Minibinder design against a bacterial DUF1016 domain-containing protein

The surface the binder covers on this bacterial DUF1016 domain-containing protein is mostly helical. One helix presents a mixture of polar and hydrophobic side chains, and a neighboring stretch runs into a loop rich in phenylalanine. Every structure and binding outcome described here is computed rather than measured.

Target sequence: MELAKNENNFYAEIGDLLKQARNSAYKAVNTLLVQTYWQIGKRIVEQEMQGKSKANYGDYLITNLSRHLTDTFGKGFSEANLWNMRQFYQTFPEFEQFSTHCVENLSWTNL

Starting binder, 72 residues: MSEKEELYEINAAKLRKRYRKEGYSEKEIEKKMRRARVAYDAVILAANREELKIFANEDFLDEIFGMNKRAQ

Predicted structure:
Amino acid sequence: MELAKNENNFYAEIGDLLKQARNSAYKAVNTLLVQTYWQIGKRIVEQEMQGKSKANYGDYLITNLSRHLTDTFGKGFSEANLWNMRQFYQTFPEFEQFSTHCVENLSWTNL
Amino acid sequence: MSEKEELYEINAAKLRKRYRKEGYSEKEIEKKMRRARVAYDAVILAANREELKIFANEDFLDEIFGMNKRAQ
């Protein structure tokens, strides 16, 4: 038996497992980010409802939230992004219920 | 067809049904669906950009994939 050829196949198989794990992690993070943005949009709308009798409360809410999140977490929480998250939830209020993308379990190899 | 496009189509079909039940005309539904696509795409774009930032951080990848660093 050619041990050198067998060992090269073994190395390739281990490498493929590591690549699959990395790809699964990328997909899982992306899925979680979309779900998180939906939840942020939901909480923004819910908070707006608590202040609905105050004029322009929604505008001040997003502006203040953007400043706070930017100070705490850095870039990515511009007012525009928060408005997009709000619009996403308002447009698709049942989006979370029809998605099972919390975990990607890829049982077959992509080649 | 990509997974994200397939996910959009599933949710778009349900949204069209909702708009019909609410009494909107076909013309108004098409206008609303164009806005719905924009809202979906905007969030997907933001998630893709943030994913790239997260995975460009070498410390995060080391933590996720178990790179064994010597304890100090």
């Amino acid at each position: 038996m050619e041990l050198a050829k067998n060992e090269n196949n073994f190395y390739a198989e281990i490498g493929d497992l590591l690549k699959q794990a990395r790809n699964s992690a990328y997909k899982a993070v992306n899925t979680l980010l979309v779900q998180t943005y939906w939840q942020i949009g939901k909480r923004i709308v819910e908070q707006e409802m608590q202040g609905k009798s105050k004029a322009n409360y929604g505008d001040y809410l997003i502006t203040n939230l953007s400043r706070h999140l930017t100070d705490t977490f850095g870039k990515g929480f511009s007012e525009a992004n928060l408005w997009n998250m709000r619009q996403f939830y308002q447009t698709f209020p049942e989006f979370e219920q029809f998605s099972t993308h919390c975990v990607e379990n890829l049982s077959w190899t992509n080649l | 067809m990509s997974e994200k496009e397939e996910l959009y189509e599933i949710n778009a079909a349900k949204l069209r049904k909702r708009y019909r039940k609410e009494g909107y005309s076909e013309k108004e539904i098409e206008k609303k669906m164009r806005r719905a696509r924009v809202a979906y795409d905007a969030v997907i774009l933001a998630a893709n950009r943030e994913e790239l930032k997260i995975f460009a951080n070498e410390d995060f990848l080391d933590e996720i994939f178990g790179m064994n660093k010597r304890a100090q």

At the start, binder helix 1 lies against target Phe92 and Phe95, helix 2 crosses Phe88, Tyr37, Leu33, Asn30 and Tyr26, and helix 3 reaches Arg22. Mutations always refer to the binder. Each mutant is compared with the parent, meaning the best design so far.

L7F, N11D and I44M together are predicted to impair binding severely. In helix 1 of the parent, Leu7 rests on target Phe95 and Asn11 on Phe92 and Phe95, while Ile44 in helix 2 only grazes Val34. The mutant has no reliable docked structure. Added bulk or a charge beside those aromatic rings could be responsible.

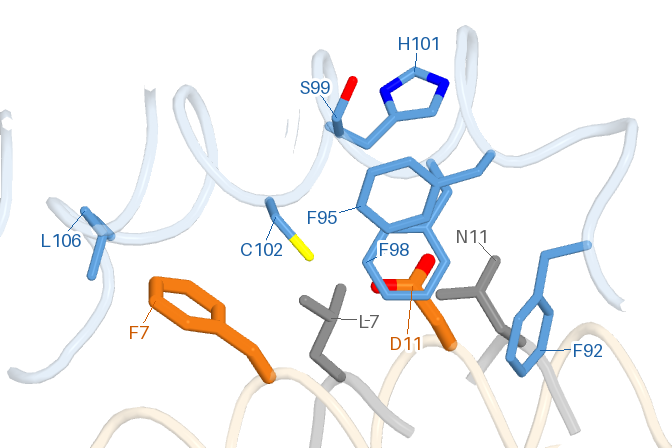
L7F and N11D near target Phe92 and Phe95, with old side chains gray, new ones orange and target residues blue. Only one of the repeated predictions is pictured each time, with dashes for its possible hydrogen bonds; only those that persist from model to model count as bonds in the text.

With L7Q, A39Y and I44T, predicted affinity falls. Polar Gln7 gives up target Phe95, and Thr44 has no lasting contact. Tyr39, replacing a barely engaged helix 2 alanine, meets target Phe92 and Leu111 and hydrogen-bonds to the backbone of Leu106 and Ser107. These contacts belong to a different binding pose and evidently do not compensate.

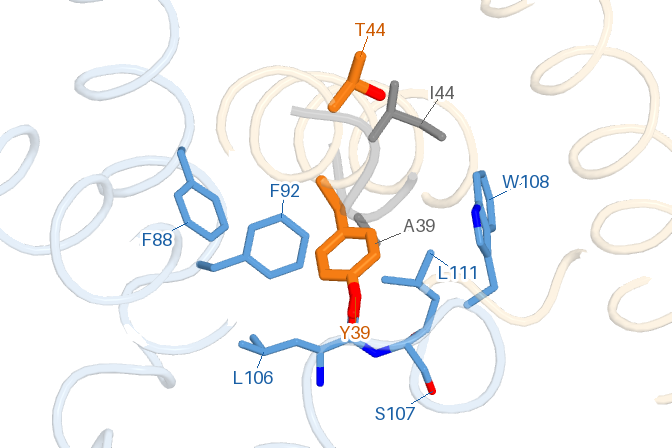
A39Y and I44T with target Phe92, Leu106, Ser107 and Leu111, the old binder laid onto the new pose.

E51S, in helix 2, is favored by the calculation. Serine keeps the glutamate's hydrogen bond to target Asn30 and adds contact with Tyr26, which binder Leu52 now reaches too. A short, uncharged side chain probably lets the helices sit closer. This mutant becomes the parent.

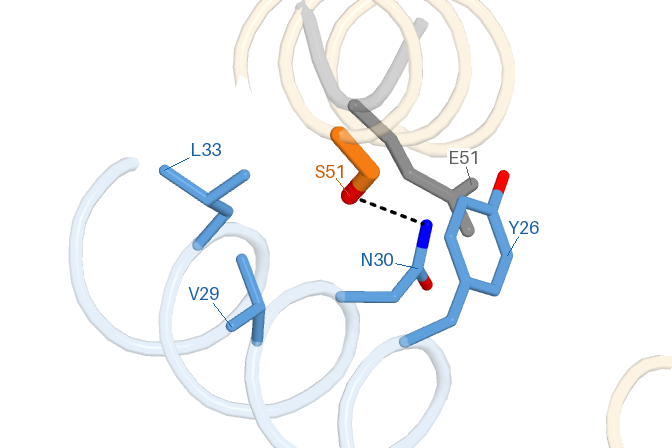
E51S beside target Tyr26 and Asn30.

Predicted affinity falls sharply with N11D, A47T and E50D. The parent's Asn11 hydrogen-bonds to the backbone of target Glu96, and in helix 2 Ala47 contacts Tyr37 and Glu50 contacts Leu33. The mutant cannot be placed with confidence. Aspartate lacks asparagine's hydrogen-bond donor and brings negative charge toward Glu96, making N11D a plausible but unproven cause.

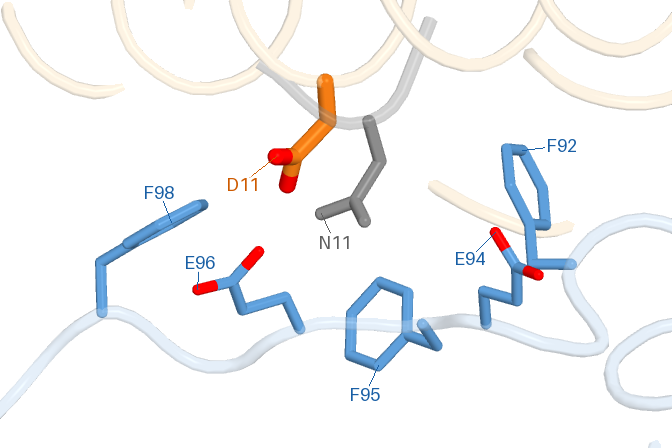
N11D near target Phe92, Phe95 and Glu96, with the mutant laid onto the parent's pose.

R18L, A47V and N48H leave predicted affinity about the same. Val47 extends alanine's contact with target Tyr37 to Asn30, Leu33 and Val34. However, neighboring His48 loses asparagine's hydrogen bond to Asn30, and Leu18 in helix 1 loses arginine's contact with Pro93. Gains and losses may cancel, and the parent stays.

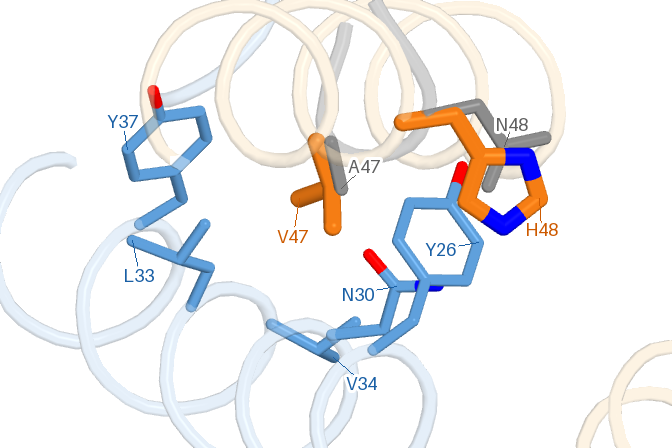
A47V and N48H with target Asn30, Leu33, Val34 and Tyr37.

The combination L52A, K53R and L61Q is predicted to improve binding. In helix 2, Lys53 only brushed the target, whereas Arg53 lies against Lys75 and hydrogen-bonds to its backbone, a role suited to arginine's donor-rich tip. Ala52 largely releases Tyr26, and Gln61 in helix 3 drops a faint contact with Arg22. The new hydrogen bond is the likeliest gain, though it is not isolated. All three mutations are carried forward.

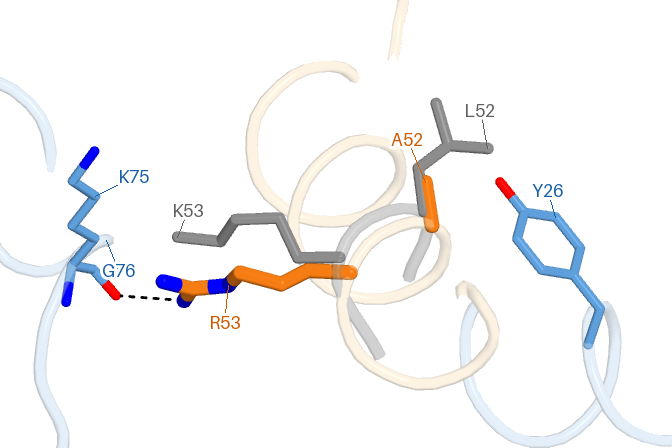
K53R and L52A with target Tyr26, Lys75 and Gly76.

The calculation strongly disfavors K31E, R35E and A36F, all in helix 2. Positions 31 and 35 stay off the target before and after. Phe36 adds target Phe88 to alanine's contact with Phe92, but helix 1 loses its hold on Asn30 and Phe95. The larger ring may displace that helix, or the charge reversals may disturb the binder.

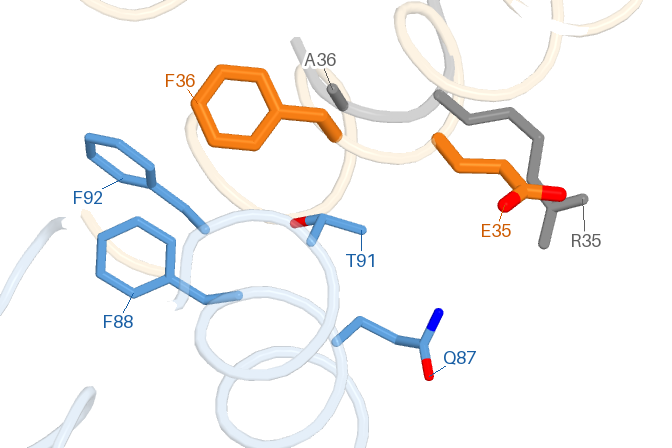
A36F and R35E with target Phe88 and Phe92.

A12K, in helix 1, is predicted to impair binding greatly. Neither alanine nor lysine makes steady target contact, yet adjacent Asn11 loses target Phe95 and its hydrogen bond to Glu96, and binder Lys14 loses one to the Glu94 backbone. The effect appears indirect, perhaps because the long side chain shifts the binder's own helices.

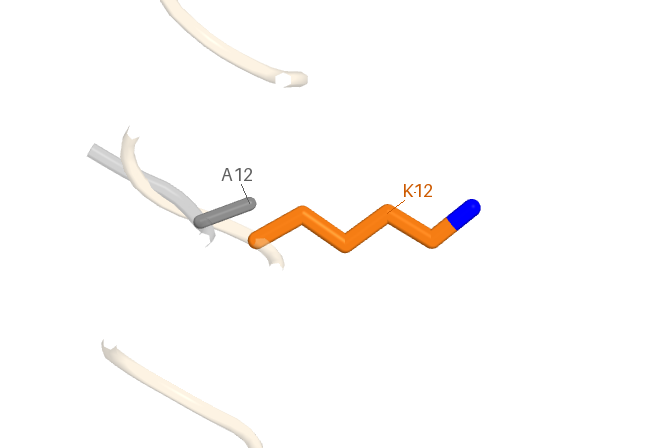
A12K, with no target residue close enough to be drawn.

L7M, S51T and F55L make little difference to predicted affinity. Met7 keeps target Phe95 while trading Phe98 for Gln97. Thr51 retains the Asn30 hydrogen bond and adds Val29, whereas Leu55 in helix 2 keeps Tyr26 but loses Ala25 and Val29. These conservative swaps seem tolerated as a set, but are not kept.

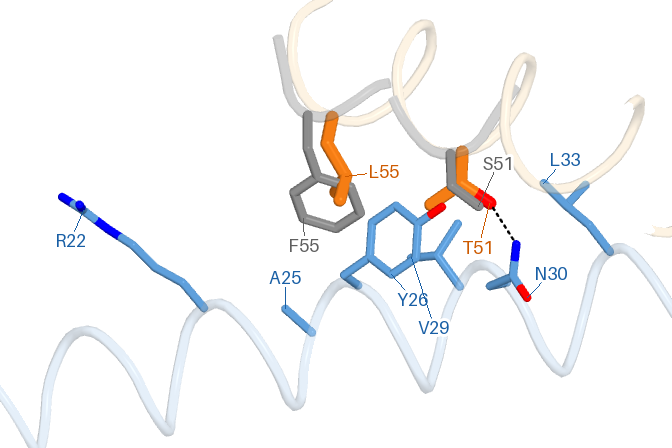
S51T and F55L with target Ala25, Tyr26, Val29 and Asn30.

Predicted affinity rises with R18S, A46P and A47V. In helix 2, Pro46 adds target Asn81 to alanine's contact with Tyr37, and Val47 spreads across Leu33, Val34 and Tyr37. Ser18 gives up only a marginal contact with Pro93. Binder Glu3 gains Lys27 and Asn30, although positions 47 and 48 lose their hydrogen bonds to the target. Fuller hydrophobic packing may explain the gain, but A47V also appeared in a neutral mutant and cannot take sole credit. This is the new parent.

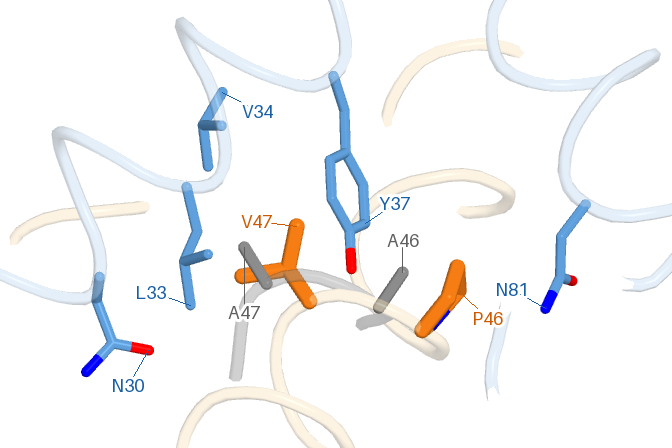
A47V and A46P with target Leu33, Val34, Tyr37 and Asn81.

E50P, R53K and F60M are heavily disfavored by the calculation. They alter the residue lying on target Leu33, the arginine bonded to the Lys75 backbone, and a helix 3 residue grazing Val29. No dependable complex emerges. Proline may distort helix 2, and lysine may not reproduce arginine's hydrogen bond.

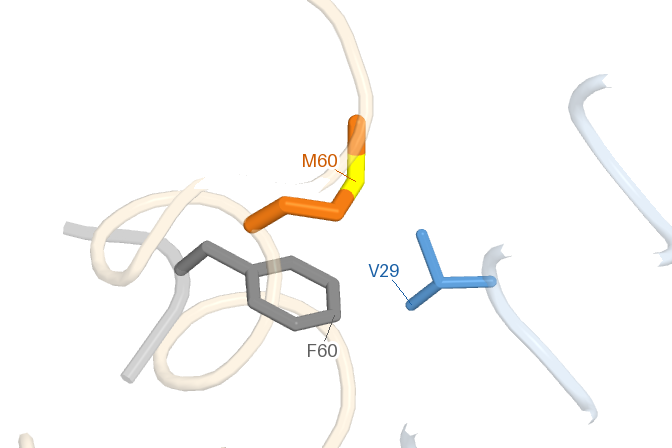
F60M near target Val29.

For E50M, F60W and F65Y, predicted affinity drops steeply, again without a trustworthy pose. Glu50 lies on target Leu33 in the parent, while Phe60 and Phe65 in helix 3 just skim Val29 and Arg22. Those contacts do not explain so large a loss, though bigger rings might disrupt the binder's own packing.

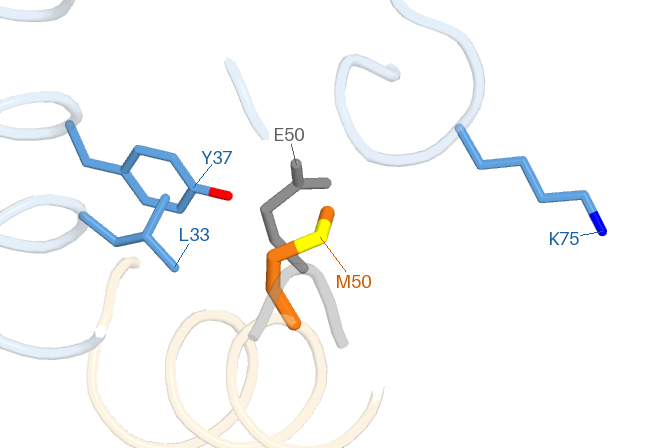
E50M with target Leu33, Tyr37 and Lys75.

K4R is predicted to impair binding markedly. Lys4, early in helix 1, lies against target Asn30 and hydrogen-bonds to it, but Arg4 holds no steady contact. Binder Glu3 also loses Asn30, Leu7 loses Val34 and Pro46 loses Tyr37. Since the charge is unchanged, the shape of lysine's smaller tip probably matters.

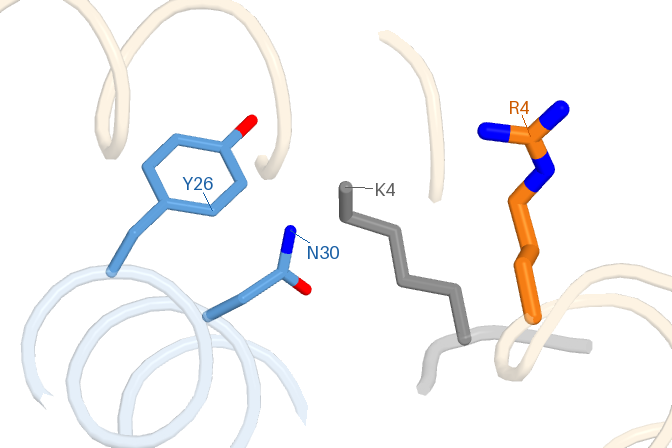
K4R near target Tyr26 and Asn30.

L15A brings a large fall in predicted affinity. Leu15 in helix 1 sits against target Phe92, and with alanine the binder no longer docks convincingly. A methyl group is presumably too small to cover the ring or support the surrounding hydrophobic packing.

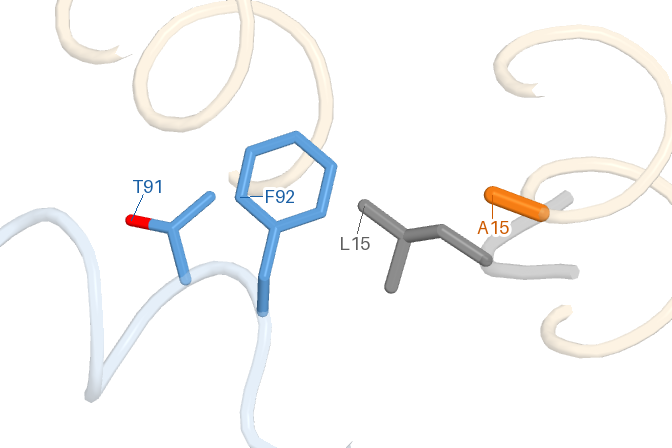
L15A near target Thr91 and Phe92, with the mutant laid onto the parent's pose.

The calculation disfavors Y19S, in helix 1. Tyrosine makes only glancing contact with target Thr91, and serine makes no steady contact. That small difference hardly accounts for the result, so the ring may also support the binder's fold.

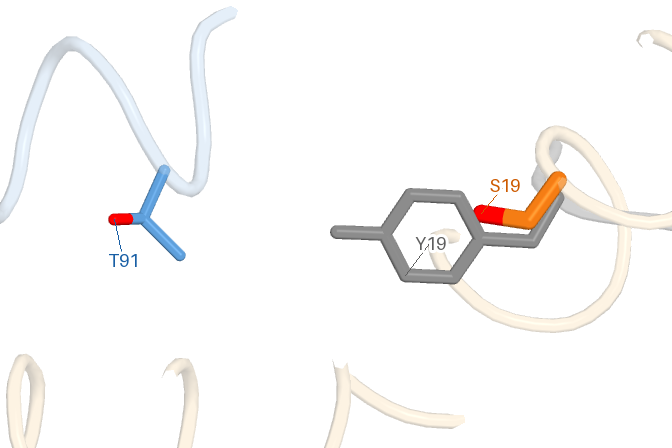
Y19S near target Thr91.

E3L, A36I and R53K are predicted to impair binding severely, leaving no credible pose. The parent's Glu3, at the start of helix 1, contacts target Lys27 and Asn30, a polar setting that suits leucine poorly. Isoleucine may crowd Phe92 where Ala36 fits, and the arginine bonded to Lys75 is removed. Any of these could contribute.

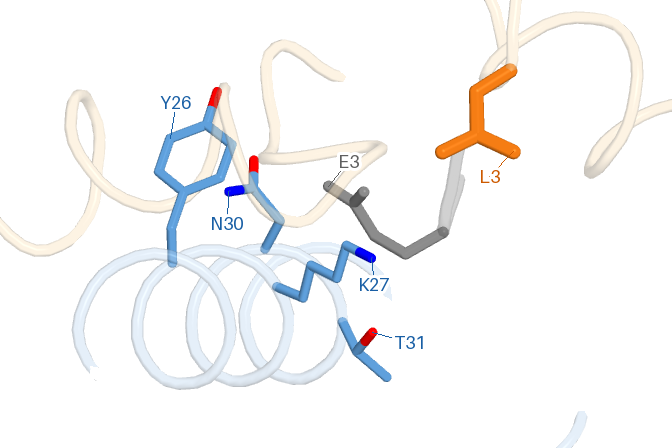
E3L near target Lys27 and Asn30, with the mutant laid onto the parent's pose.

With E3I, N11D and V43Y, predicted affinity falls a long way. The mutant, which has no well-defined pose, replaces polar residues facing target Lys27 and Glu96. It also puts tyrosine where Val43 of helix 2 nestles among Tyr37, Asn84 and Phe88, a space probably too tight for a ring.

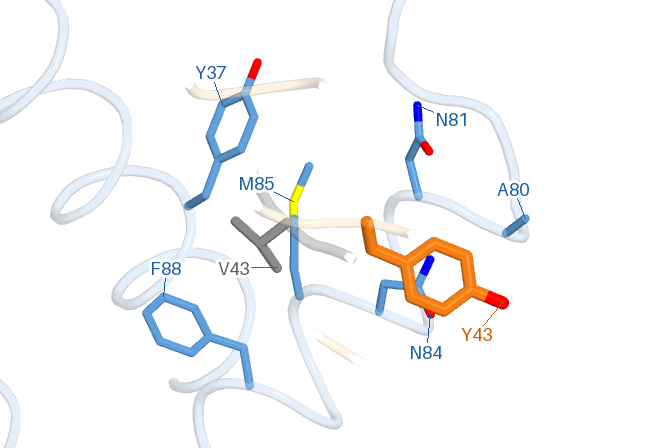
V43Y with target Tyr37, Asn84 and Phe88, the mutant laid onto the parent's pose.

The best design overall carries R18S, A46P, A47V, E51S, L52A, K53R and L61Q. It is predicted to bind far better than the starting binder, with a confidently modelled interface.

Final sequence: MSEKEELYEINAAKLRKSYRKEGYSEKEIEKKMRRARVAYDAVILPVNRESARIFANEDFQDEIFGMNKRAQ

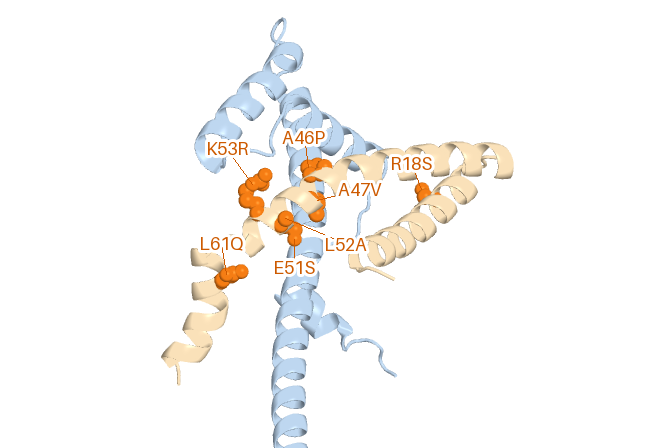
The final complex, with the target pale blue, the binder pale orange and side chains that differ from the start as orange spheres.

The predictions favor a binder that covers two hydrophobic patches and secures their polar edges. Target Phe92 and Phe95 are met by binder Leu7, Tyr8, Asn11, Leu15, Ala36 and Tyr40, with a substantial hydrophobic side chain preferred at 15. The patch around target Leu33, Val34 and Tyr37 takes compact nonpolar residues, here Val43, Pro46 and Val47, while binder Ile54 and Phe55 extend the cover to Val29 and Tyr26.

At the edges, the calculations favor lysine at binder position 4 and a small hydroxyl residue at 51, both hydrogen-bonded to target Asn30. The best design also has Arg53 bonded to the Lys75 backbone, with Asn11 and a Lys14 salt bridge holding target Glu96.

The clearest changes to avoid are K4R, A12K, L15A and, less severely, Y19S, each disfavored alone. Aspartate at 11, larger residues at 36, 39 or 43, hydrophobic residues at 3, a return to Lys53 and replacement of Glu50 also warrant caution, although they appear only in combination with other mutations.